A glutamate on one helix of an archaeal DUF6879 domain-containing protein sits at the heart of this binding site. It accepts hydrogen bonds from the backbone of our starting design, a 63-residue minibinder, while binder leucines nestle against it.

The target is: MLRYFKNFKKYAFRLELLQEYKVDGEKKDFEDFLKTGKIKKEYNDEEYLIIKNAKDRNASMSRVHVFELPLTDYLKFEFKMYKFNELAGEKIFLLDKLDFEKINSNINFDFWLFDDKIVLKMNYDKEGRFLGFEEIRTDLRKFIELKDKLLSISKALKSIS

The starting binder is: RRFYRLAQQILASGRNAAEELAELIEMMAQVPGFEKELSEKDEDGLTIEEKLLKALEEEERRR

All structures and binding effects here are computed predictions, not measurements. Each mutant is built on the current lead, the best binder so far, and compared with it.

The Phe34His mutant is predicted to bind less well than the starting design. The binder's Phe34, in a loop, rests on target Asn44, Asp45 and Leu49. With histidine the complex has no reliable pose, perhaps because the smaller, more polar ring covers that patch poorly.

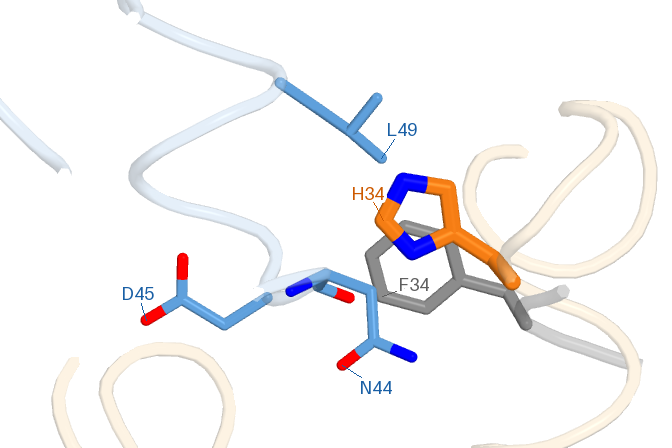
Phe34His beside target Asn44, Asp45 and Leu49, with the old side chain gray, the new one orange and target residues blue. Each close-up shows one of several predicted models, with close polar atoms joined by dashes; the text follows the consensus of the predictions, so the two can differ.

With Phe34Ser+Lys36Ile, the binder is predicted to do better, and it becomes the current lead. The pose shifts. Ser34 leaves the phenylalanine's patch to pair its backbone with target Tyr43. Strand residue 36, previously without a lasting contact, pairs with target Lys41 and lays its isoleucine against Tyr43 and Phe84. Isoleucine suits both strands and aromatic neighbors, though neither mutation can take sole credit.

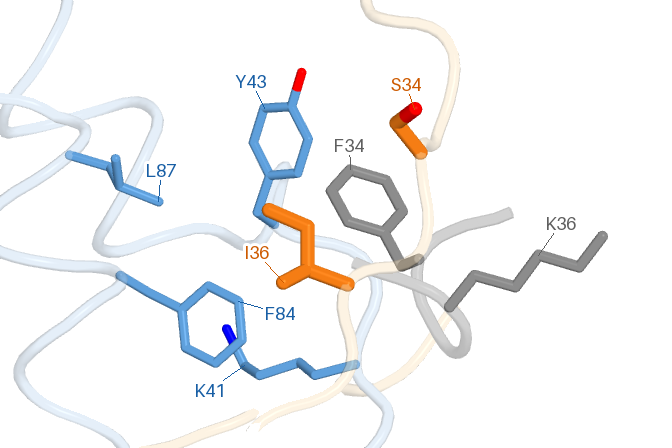
Phe34Ser+Lys36Ile near target Lys41, Tyr43 and Phe84, with the old binder overlaid on the new pose.

The Arg5Glu+Leu24Ile mutant loses a great deal of predicted affinity. Arg5, in the binder's first helix, forms salt bridges with target Glu16 and Glu78, while Leu24, in the second, touches Glu46. No dependable pose remains. The charge reversal is a natural suspect, but this pair cannot isolate it.

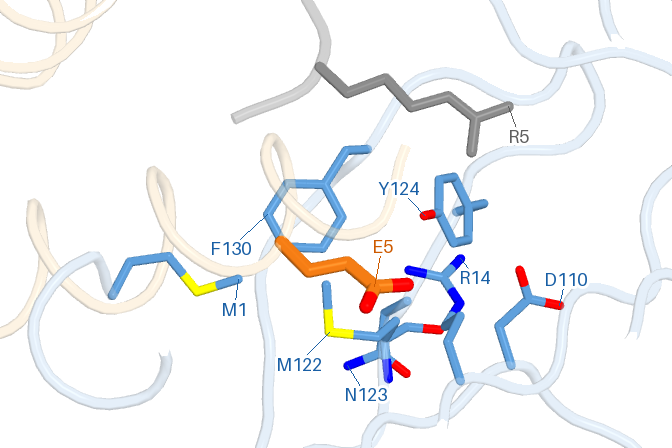
Arg5Glu overlaid on the earlier pose, near target Arg14, Tyr124 and Phe130.

Arg5Asp+Glu59Pro is a probable impairment of predicted binding, and its pose is uncertain. Aspartate cannot replace Arg5's bridges to acidic partners. Proline removes the third helix's salt bridge to target Lys155 and may distort that helix too.

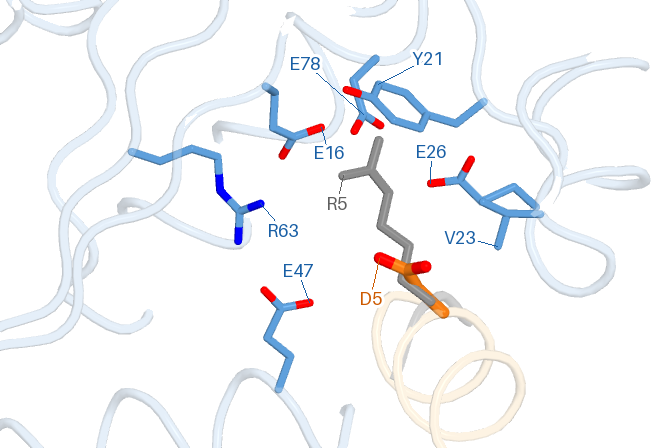
Arg5Asp among target Glu16, Arg63 and Glu78.

For Glu37Ser+Glu49Lys, the prediction flags a large affinity loss, with no settled pose. The binder's strand residue Glu37 bridges to target Lys38 and Lys40, and its third-helix Glu49 hydrogen-bonds to the backbone of Leu71. Serine lacks the charge for the first job, and lysine cannot accept a hydrogen bond as glutamate does.

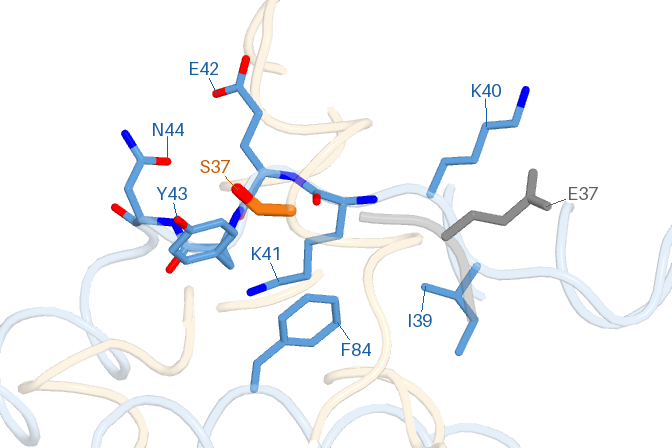
Glu37Ser overlaid on the earlier pose, near target Ile39, Lys40 and Lys41.

The modelled binding of Ala12Gly+Ile36Tyr falls far short of the current lead's, and the binder cannot be placed reliably. Glycine removes the first-helix methyl group touching target Phe130 and tends to loosen helices. Tyrosine may be too bulky for Ile36's spot against target Tyr43 and Phe84.

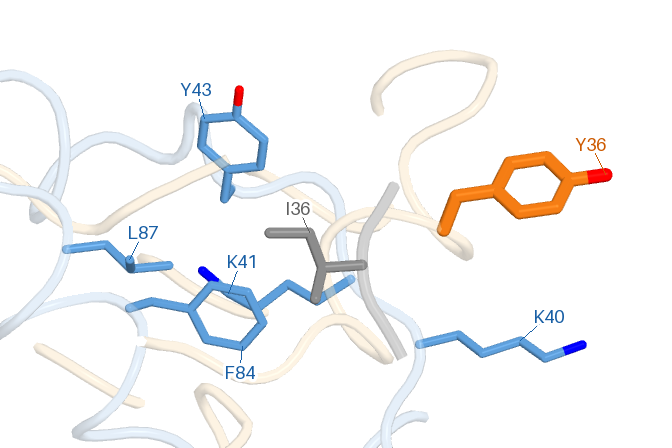
Ile36Tyr overlaid on the earlier pose, near target Tyr43 and Phe84.

Given Arg2His+Ile36Gln, the binder performs much worse in the prediction, again without a trustworthy pose. Mostly neutral histidine is a poor substitute in the salt bridge from the binder's opening loop to target Asp29, and glutamine brings a polar group to Ile36's aromatic neighbors. Either could be responsible.

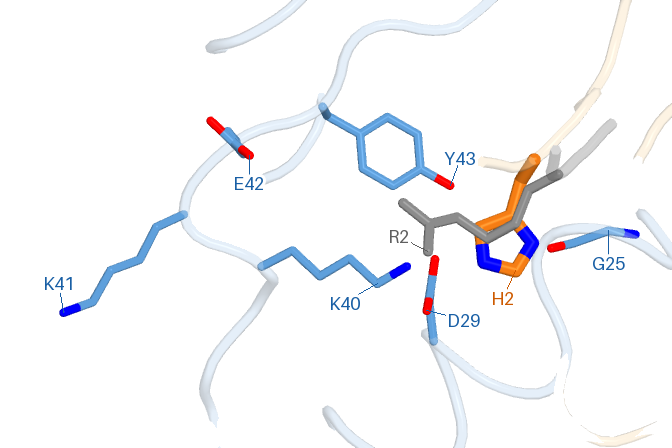
Arg2His near target Gly25 and Asp29.

The Arg5Glu mutant, on its own, loses predicted affinity heavily and has no clear pose. Charge reversal here is therefore enough to do the damage. Although target Arg14 and Arg63 lie nearby, the binder's arginine reaches Glu16 and Glu78 and hydrogen-bonds to Tyr74. Those acids probably set the preference, which fits the aspartate result too.

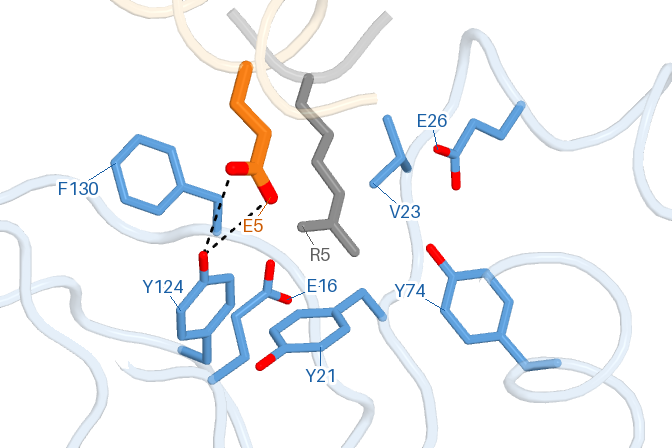
Arg5Glu among target Glu16, Tyr21 and Tyr74.

Gln9Met is a predicted improvement and is carried forward. The binder's first-helix glutamine lies against target Met1 and Phe130, and methionine keeps both while reaching Phe5. A flexible, nonpolar side chain plausibly suits this greasy patch better than an amide does.

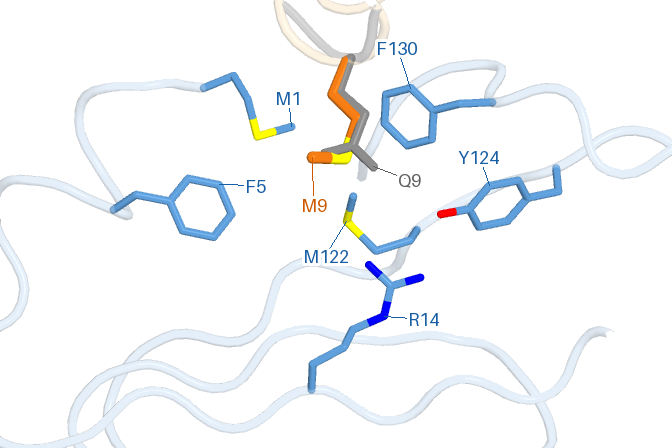
Gln9Met beside target Met1, Phe5 and Phe130.

Glu23Tyr comes with a steep drop in computed affinity and no convincing pose. From the binder's second helix, Glu23 touches target Leu2 and forms salt bridges with Arg3 and Lys6. Tyrosine could offer packing, but the missing negative charge likely matters more.

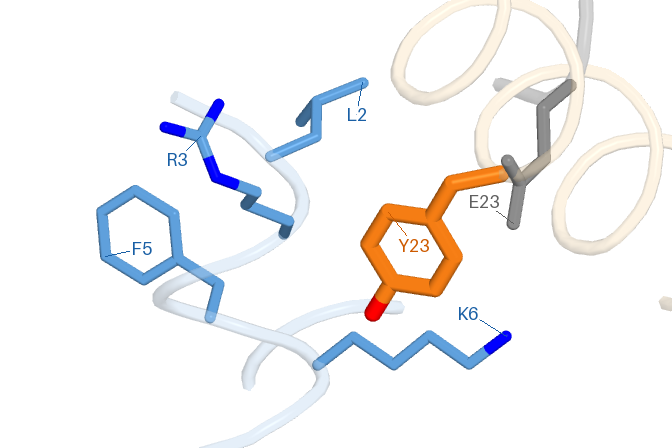
Glu23Tyr beside target Leu2, Arg3 and Lys6.

The Asp42Leu+Glu49Arg mutant is expected to bind far more weakly than the current lead, and its placement is unresolved. Leucine cannot keep the salt bridge from the binder's loop to target Lys80, and arginine replaces the acid that bonds to Leu71's backbone. Both basic replacements at position 49 fare badly, but each has a companion mutation.

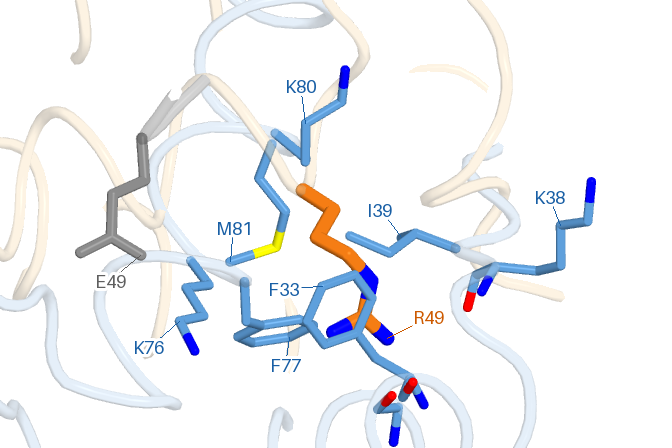
Glu49Arg overlaid on the earlier pose, near target Lys76, Phe77 and Lys80.

With Leu38Tyr, the binder outperforms the current lead in the prediction and replaces it. This strand position keeps its backbone pairing with target Ile39, and the ring adds packing on Lys83 and Phe84. The longer aromatic side chain seems to reach a surface that leucine leaves uncovered.

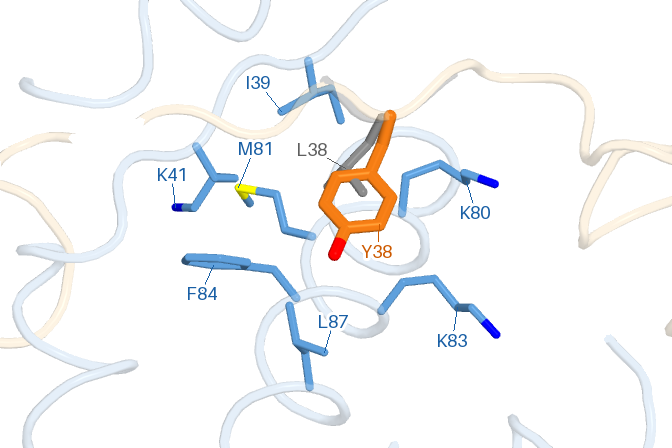
Leu38Tyr near target Ile39, Lys83 and Phe84.

The Val31Ala+Leu56Arg mutant gains predicted affinity, and both mutations stay. In the binder's loop, alanine keeps valine's contacts with target Asn44 and Leu49. In the third helix, Leu56 only grazes the target, whereas arginine lies along Leu69 and forms a salt bridge with Asp96. That bridge is an appealing explanation, though it is not tested separately and other contacts shift too.

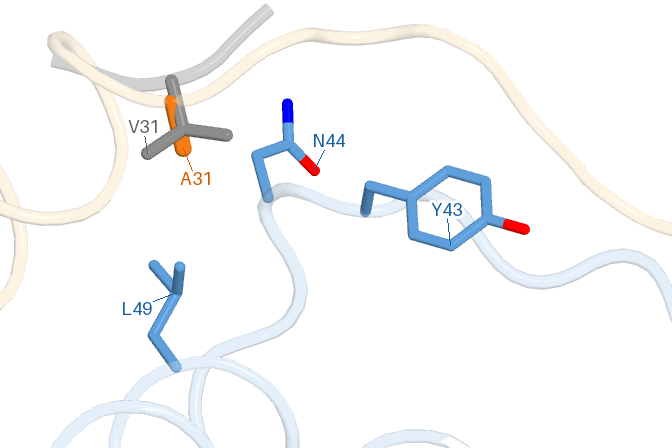
Val31Ala beside target Tyr43, Asn44 and Leu49.

Glu59Asp is a probable wash for predicted binding, so the glutamate stays. Either acid on the binder bridges to target Lys155 while sitting near the like-charged Asp99. Side-chain length appears to matter little here.

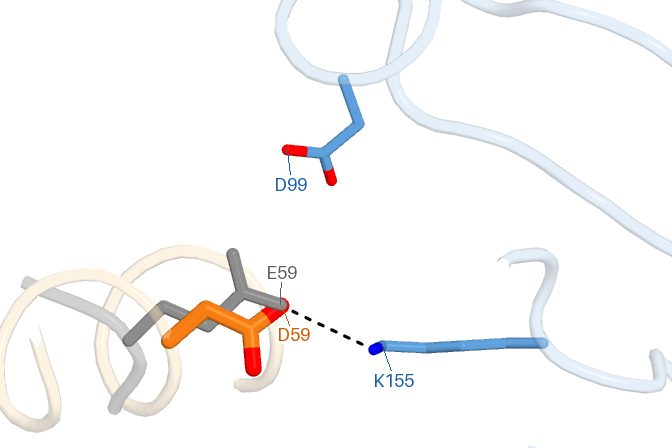
Glu59Asp with target Asp99 and Lys155.

The prediction for Tyr38Trp+Asp42Thr points to a major affinity loss. Tryptophan gives up target Lys83 but keeps Phe84 and adds contacts with Ile39, Lys41 and Lys80. Threonine loses the salt bridge to target Lys80 and a hydrogen bond to Ser161. Those polar losses may outweigh the extra packing, or the larger ring may itself fit poorly.

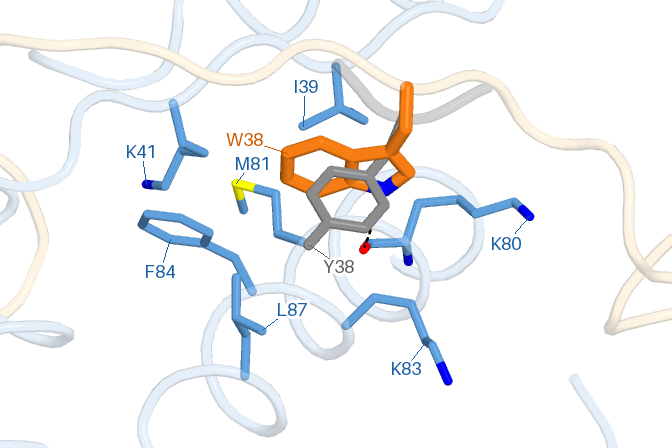
Tyr38Trp among target Ile39, Lys41, Lys80 and Phe84.

The Glu37Gly mutant's predicted binding lags far behind the current lead's. The binder's glutamate lies against target Lys38 and Lys40 and bridges to Lys38, while glycine merely brushes Ile39. Losing that side chain probably explains the drop, consistent with the earlier serine pair, and glycine may also loosen the strand.

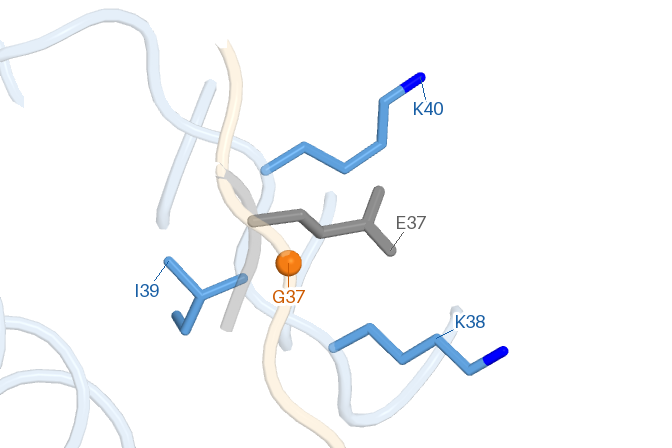
Glu37Gly beside target Lys38, Ile39 and Lys40.

With Leu52Trp+Leu53Ala, the binder is modelled to perform much worse. In its third helix, Leu52 fits against target Phe67, Leu69, Leu71 and Leu94. Tryptophan keeps only Phe67 of these and picks up Ile160, while alanine loses Leu53's hold on Leu69. The paired leucines seem to match this hydrophobic patch better.

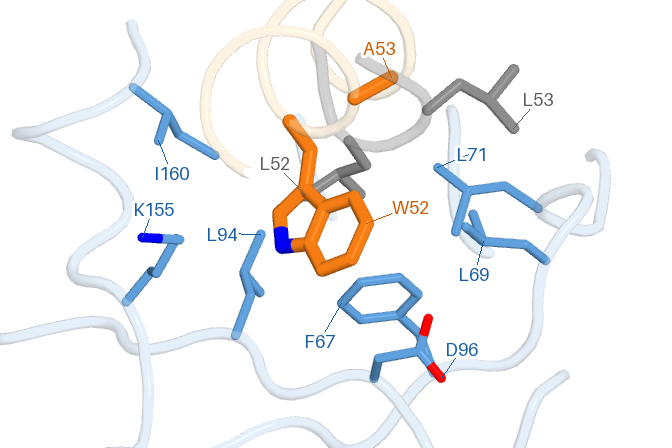
Leu52Trp+Leu53Ala near target Phe67, Leu69, Leu71 and Ile160.

The Ser34Ile mutant roughly keeps its predicted affinity, and serine is retained. The binder's backbone pairs with target Tyr43 either way, and isoleucine's added packing on that residue brings no clear benefit. In this pose, the backbone appears to do the work.

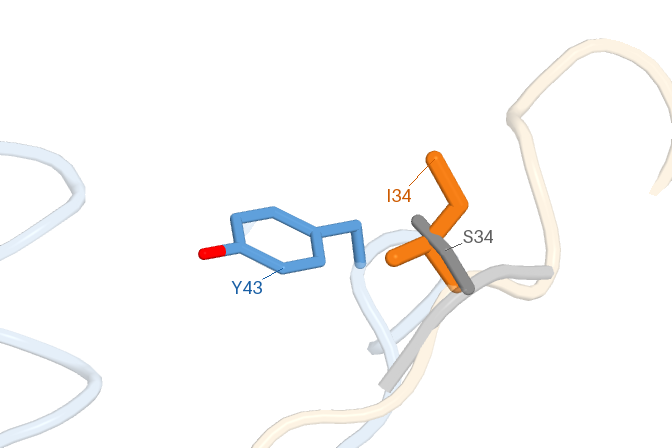
Ser34Ile beside target Tyr43.

The best design overall carries Gln9Met+Val31Ala+Phe34Ser+Lys36Ile+Leu38Tyr+Leu56Arg. It is predicted to bind far better than the start, with a confidently modelled interface.

Its sequence is: RRFYRLAQMILASGRNAAEELAELIEMMAQAPGSEIEYSEKDEDGLTIEEKLLKAREEEERRR

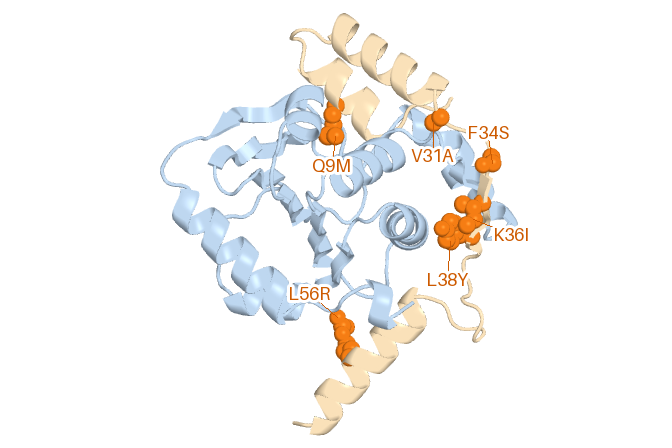
The final complex, with the target pale blue, the binder pale orange and side chains changed from the start as orange spheres.

So what does this target want? The predictions favor a binder that offers backbone hydrogen bonds to target Glu46 and lays a strand along Ile39, Lys41 and Tyr43. That strand does well with isoleucine at binder position 36 and tyrosine at 38, both against target Phe84. Methionine at 9 suits the target's Met1 and Phe130, and leucines at 52 and 53 suit the patch around its Leu69.

The best-supported charges are the binder's Arg5, facing target Glu16 and Glu78, its Glu23, facing Arg3 and Lys6, and its Glu37, facing Lys38. Asp42, Glu49 and Arg56 on the binder also look worth keeping, though their evidence comes from paired mutations. There is some freedom at 34, which takes serine or isoleucine, and at 59, which takes either acid.

The predictions argue against putting an acid at 5, removing the acids at 23 or 37 and, more tentatively, swapping well-fitted side chains at 36, 38 or 52 for bulkier rings.